# A minibinder against ribosome-binding factor A

A lone tyrosine stood among the charged side chains on the strands of this site, beside a helix lined with leucine, isoleucine and valine. The target was ribosome-binding factor A from Gammaproteobacteria, and its partner was a helical minibinder of 65 residues.

The target sequence: MPKEFSRTERVGELIQRELSKLIQREIKDPRIGILTISEVRATKDLAYAKVYISMLAKDESEIVAAVKVLNNAAKFLRTQLAKTVKLRKVPELTFLFDKSVTEGPKLVGLIDKAIEQDKKFNEE

The starting binder: SDAALEEVLAAFQRGGMSPRDMVRLLKRRLRKIYGGDEEVSRRYREIFRRYFDENDLDFESYFNQ

Here is the predicted structure of the unmutated complex.
Amino acid sequence: MPKEFSRTERVGELIQRELSKLIQREIKDPRIGILTISEVRATKDLAYAKVYISMLAKDESEIVAAVKVLNNAAKFLRTQLAKTVKLRKVPELTFLFDKSVTEGPKLVGLIDKAIEQDKKFNEE
Amino acid sequence: SDAALEEVLAAFQRGGMSPRDMVRLLKRRLRKIYGGDEEVSRRYREIFRRYFDENDLDFESYFNQ
Repeated sequence: MPKEFSRTERVGELIQRELSKLIQREIKDPRIGILTISEVRATKDLAYAKVYISMLAKDESEIVAAVKVLNNAAKFLRTQLAKTVKLRKVPELTFLFDKSVTEGPKLVGLIDKAIEQDKKFNEE
Repeated sequence: SDAALEEVLAAFQRGGMSPRDMVRLLKRRLRKIYGGDEEVSRRYREIFRRYFDENDLDFESYFNQ
């Protein structure tokens, strides 16, 4: 059965795309490297949105510093976002480190190995 | 086997991911394998649920937020 995306999900995806462009274009701080926005979670009333980010080839302390830079720029970014997205209400932004992106590949590898080993035991 | 599963659980403990980070990882992985092997998807949920249970965290509460 096909499922329609909720309004908050659509708004989150729109913000994700536009905010990625804005940060790349407007934020020239060298602490902001190659940034990925993995998810935008907006509240139902669209008052707030959590923006989960990671950065390529940065350690945790560097990513924490980058999150602080982005949060200090959050009001500016919201104002610029309002100019490009045509929403009646643009949420306030809070940036968060998405540790799942940096830790995930190794853990997925371990989990996949464990699942494969269990399949072999069950087939014997 | 049990050894591989214990390594996974130990890696979860060492990794420093919050419960929210872990749910995000799980959901992203489940979306990537959607339409594939349902047994793999079920095993992923079971492994994460076991970690949550061992740490007195309510998996369903976090997963459905």

All structures and changes in binding were computed predictions, with nothing measured at the bench. Each variant was built on the best design so far, the incumbent.

## The binder's central helices and loop

The first variant combined Phe12Leu, Asp21Ala, Arg28Ser and Arg29Gln. In helix 1, Phe12 had rested on target Leu107 and Ile111. In helix 2, Asp21 had sat near target Asp98, Arg28 had hydrogen-bonded to target Ser100, and Arg29 had touched target Val108 and paired with Asp112.

The predicted outcome was a gain in binding, and this became the incumbent. Leu12 kept target Leu107, Gln29 kept Val108, Ala21 grazed the surface and Ser28 let go. The pose shifted, adding hydrogen bonds from binder Gly16 and Ser18. Relief of repulsion between the aspartates may have helped, though no replacement was isolated.

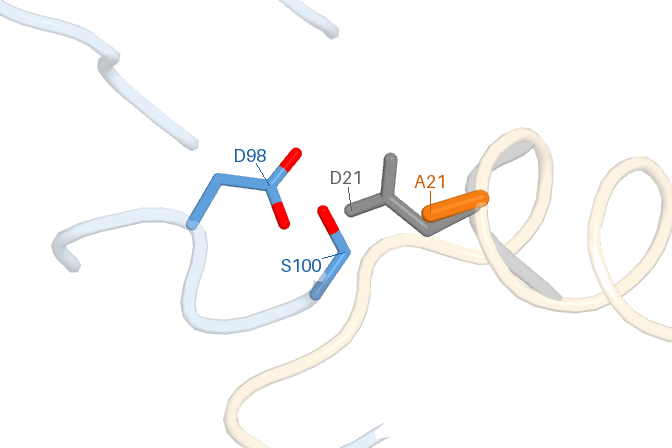
Asp21Ala near target Asp98 and Ser100, with the old binder laid onto the new pose, the old side chain gray, the new orange and target residues blue. In every panel, a dashed line is a polar contact in that particular model; only those that persist from model to model count as bonds in the text.

Gly16Glu changed a loop glycine whose backbone bonded to that of target Lys99. In silico, affinity fell sharply, and no reliable pose emerged. An added negative charge may have been unwelcome near target Glu103.

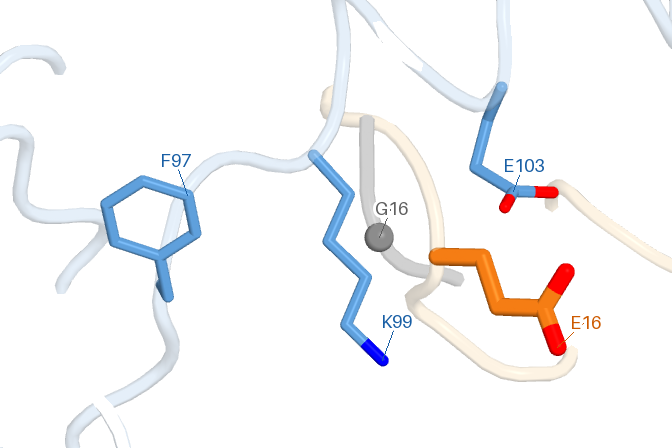
Gly16Glu laid onto the earlier pose, near target Phe97, Lys99 and Glu103.

Ser18Pro replaced a loop serine that hydrogen-bonded to target Glu39 and Asp98 and touched Tyr52, the site's tyrosine. The predicted outlook was neutral, so the incumbent stayed. Proline lay against all three, perhaps trading hydrogen bonds for comparable packing.

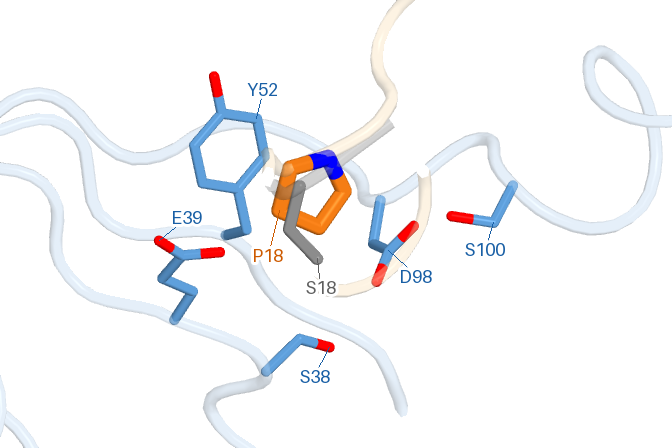
Ser18Pro beside target Glu39, Tyr52 and Asp98.

## Around the target's strands and the rim

Next came Ser1Val with Tyr62Ala. The backbone of Ser1 had bonded to target Asp118, while Tyr62, in helix 4, had touched target Glu9 and bonded to Glu39. Modelled engagement was greatly reduced, leaving the binder's placement uncertain. Losing the large tyrosine was a plausible but unisolated cause.

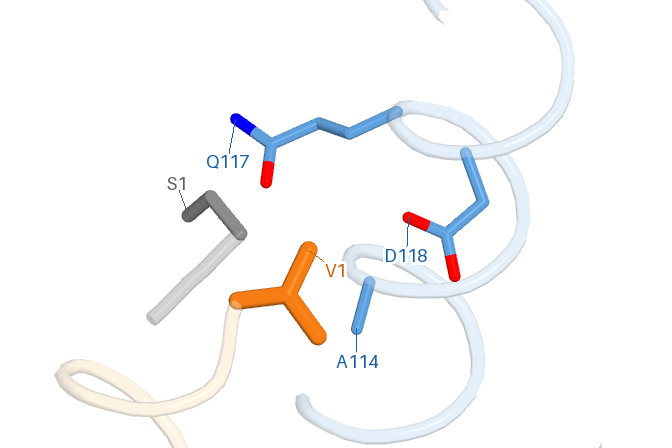
Ser1Val near target Ala114, Gln117 and Asp118.

Met17Phe, Leu57Val, Asp58Asn and Glu60Arg arrived together. From the binder's loops, Met17 had covered target Ser100, Glu103 and Gly104, Leu57 had met target Arg41, and Asp58 had grazed target Glu9; Glu60 had no steady partner. Against the incumbent, predicted binding was far weaker. Phe17 reached target Lys99 and Leu107 but left Gly104, and the other three made no lasting contact. No single cause could be separated.

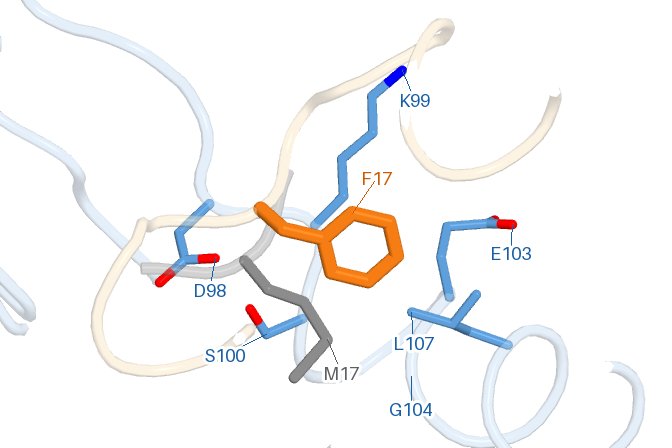
Met17Phe among target Lys99, Ser100, Glu103, Gly104 and Leu107.

Arg20Asn and Ala21His altered helix 2, where Arg20 had formed a salt bridge with target Glu13 and bonded to Glu39, and Ala21 had brushed target Asp98 and Ser100. Binding was expected to decrease. Asn20 still held target Glu39 and His21 touched Ser100, but the salt bridge was gone, suggesting that this acidic patch preferred a positive partner.

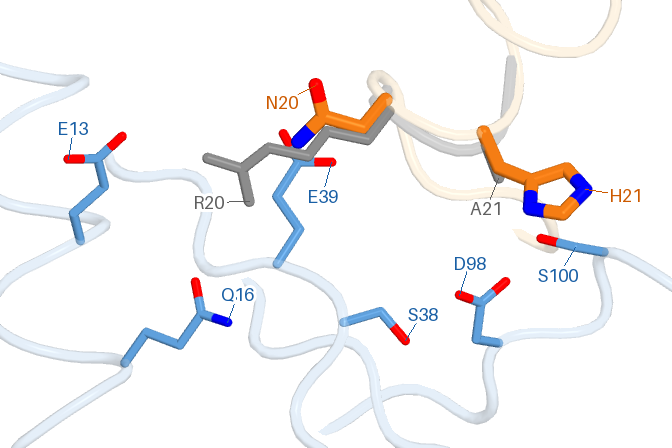
Arg20Asn and Ala21His near target Glu13, Glu39, Asp98 and Ser100.

Another variant joined Gly16Gln, Met17Phe, Gln29Arg and Leu57Ala. On the target, the old residues had met Lys99, the Ser100 patch, Val108 and Arg41, respectively. The computed outcome was no real change, and the incumbent stayed.

Gln16 kept the backbone bond and added a hydrogen bond to target Phe97, so glycine was apparently not essential. Phe17 reached target Leu107 and Arg29 regained target Asp112. These gains may have been offset as binder Ala57 and Leu25 lost packing and Asp37 lost its salt bridge.

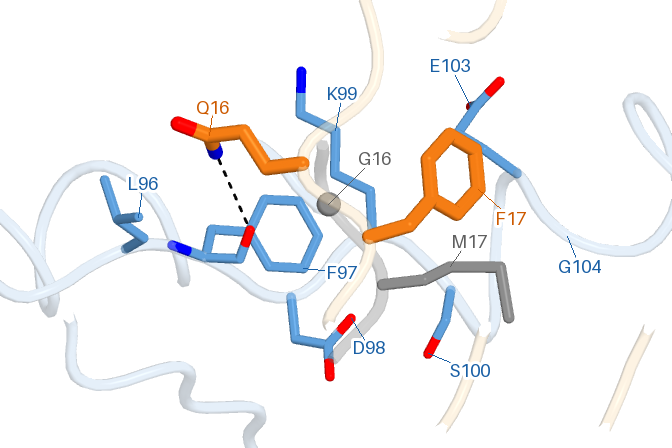
Met17Phe and Gly16Gln beside target Leu96, Phe97, Lys99 and Glu103.

## The target's hydrophobic helix and outlying contacts

Glu7Gln came with Leu25Tyr. Glu7 had leaned on target Leu110, and Leu25, in helix 2, on target Gly104, Leu107 and Val108. In silico, affinity dropped. Gln7 scarcely reached its partner, and Tyr25 lost target Leu107. A rigid ring may have fitted this aliphatic surface less well.

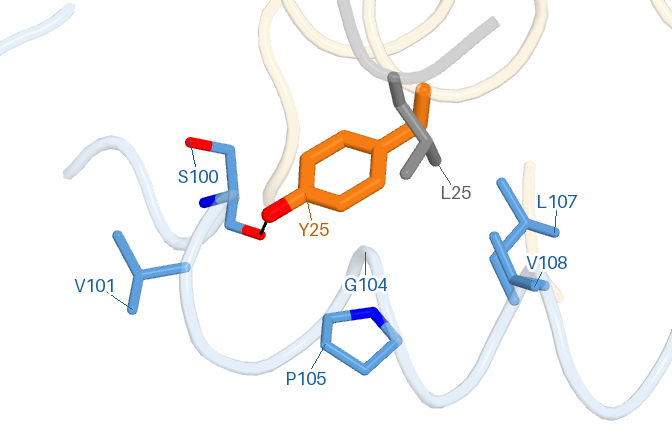
Leu25Tyr facing target Gly104, Leu107 and Val108.

Phe48Met and Ser61Asp replaced a helix 3 ring lying on target Leu107 and Ile111, and a helix 4 serine bonded to target Glu9. The predicted outlook was strongly negative. Neither new residue held a contact. Lost hydrophobic packing and repulsion between acids could both have contributed.

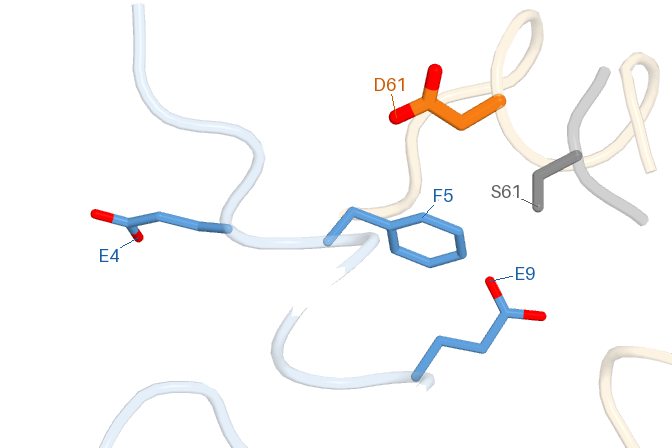
Ser61Asp near target Glu4, Phe5 and Glu9.

Ala4Gly removed a helix 1 methyl group at the contact with target Ala114. Modelled engagement improved, making this the incumbent. Gly4 only skimmed that alanine, and binder Asn55 lost a bond to target Arg41. The contacts did not explain the gain.

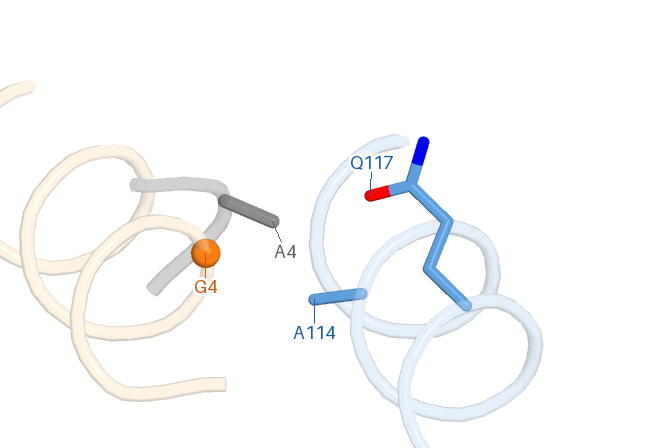
Ala4Gly beside target Ala114 and Gln117.

Ser1Ala, Met17Leu, Tyr44Trp and Tyr51Asp followed. Ser1 and Tyr51 had grazed target Asp118 and Arg41, respectively, and Met17 had covered the target's Ser100 patch. Tyr44, in helix 3, had rested on target Ile111 and Ile115 while bonding to Asp112. Predicted binding was far weaker than the incumbent's, with no dependable pose. Tryptophan's bulk and missing hydroxyl offered one possible explanation among several.

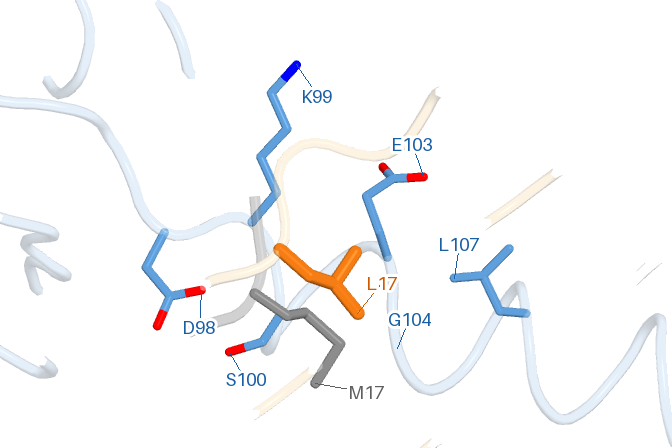
Met17Leu near target Ser100, Glu103 and Gly104.

Leu12Tyr changed the helix 1 leucine against target Leu107. Binding was expected to decrease steeply, and the binder could not be placed with confidence. Since phenylalanine had been accommodated here at the start, burying a hydroxyl may have been the difficulty, or the shifted pose left less room for a ring.

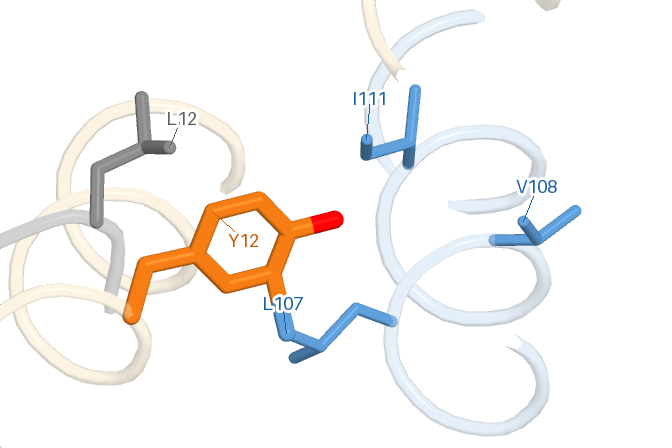
Leu12Tyr facing target Leu107, Val108 and Ile111.

## The binder's loops and first helix

Ser1Asp and Leu57Glu put acids where serine had brushed target Asp118 and leucine had lain against target Arg41. The predicted outcome was a large loss of binding, without a trustworthy pose. Repulsion from target Asp118 may have contributed.

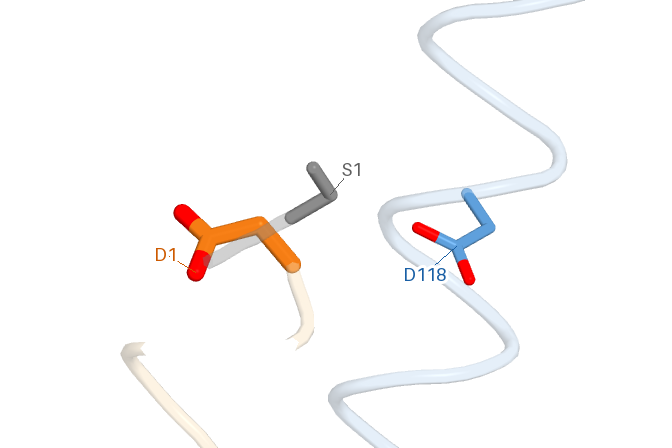
Ser1Asp beside target Asp118.

Glu6Asp was paired with Ser18Pro. Glu6, in helix 1, had no regular partner, while Ser18 bonded to target Glu39 and touched Tyr52. In silico, affinity rose, and both replacements entered the incumbent. Asp6 stayed off the target, and Pro18 nestled against target Glu39, Tyr52 and Asp98. Proline may have stiffened the loop, but it had been neutral alone, so Asp6 or the inherited Gly4 could have mattered.

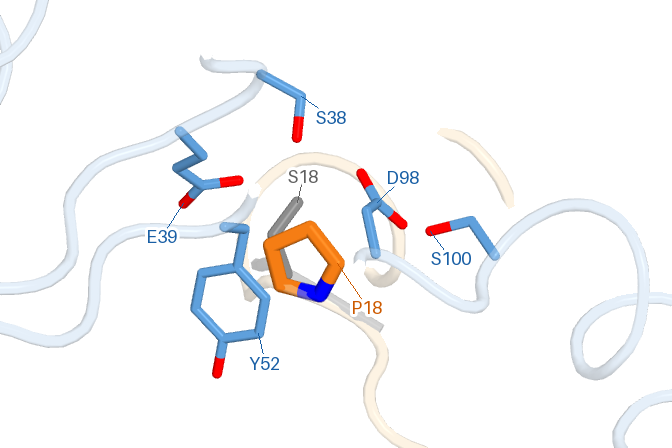
Ser18Pro among target Ser38, Glu39, Tyr52 and Asp98.

Glu7Gln and Asp37Asn neutralized two binder acids, the first touching target Leu110, the second paired with target Lys119. The computed outlook was strongly negative. Gln7 barely kept contact, and Asn37 lost the salt bridge. Both losses may have counted, although an earlier variant had shed that bridge without net cost.

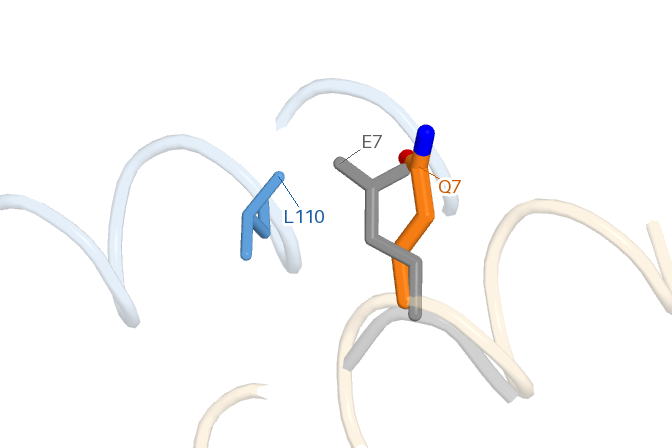
Glu7Gln beside target Leu110.

Met17Trp enlarged the loop residue covering target Ser100, Glu103 and Gly104. Modelled engagement was reduced. Tryptophan added target Leu107, but binder Leu25, Ile47 and Phe48 each lost a contact, suggesting that its bulk disturbed the surrounding fit.

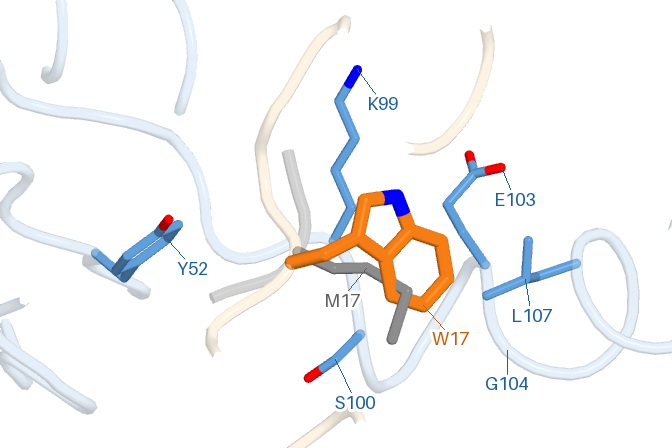
Met17Trp among target Ser100, Glu103, Gly104 and Leu107.

## The whole interface

The best design carried Ala4Gly, Glu6Asp, Phe12Leu, Ser18Pro, Asp21Ala, Arg28Ser and Arg29Gln. It was predicted to bind far better than the start, with a confidently modelled interface.

Its sequence: SDAGLDEVLAALQRGGMPPRAMVRLLKSQLRKIYGGDEEVSRRYREIFRRYFDENDLDFESYFNQ

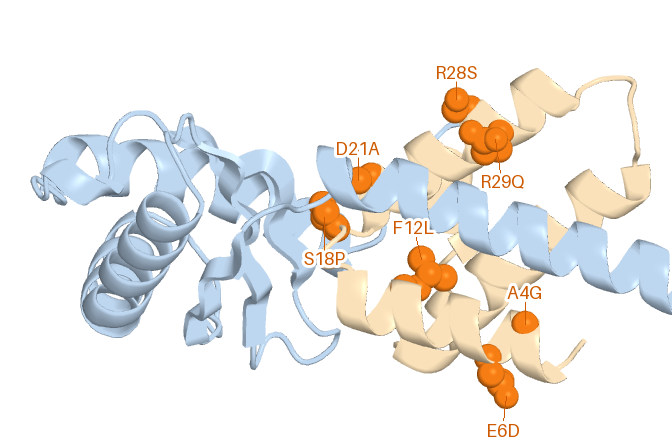
The final complex, with the target pale blue, the binder pale orange and side chains differing from the start as orange spheres.

The predictions favored hydrophobic cover for target Leu107, Val108, Ile111 and Ile115, supplied by binder Val8, Leu12, Leu25, Val40, Tyr44, Ile47 and Phe48. In the binder's central loop, they favored an uncharged residue at 16, flexible methionine at 17, and proline or serine at 18 against the target's tyrosine, with a small neutral residue nearby at 21.

Around that core, the preferred design paired binder Arg20, Asp37 and Asp56 with target Glu13, Lys119 and Lys44, respectively. It also kept Glu7 on target Leu110, and Ser61 and Tyr62 on target Glu9. The clearest things to avoid in the binder were tyrosine at 12, glutamate at 16 and tryptophan at 17. Less certainly, because they came with other replacements, the predictions disfavored tyrosine at 25 and acids at 1, 21 or 61, where the target offered acids of its own.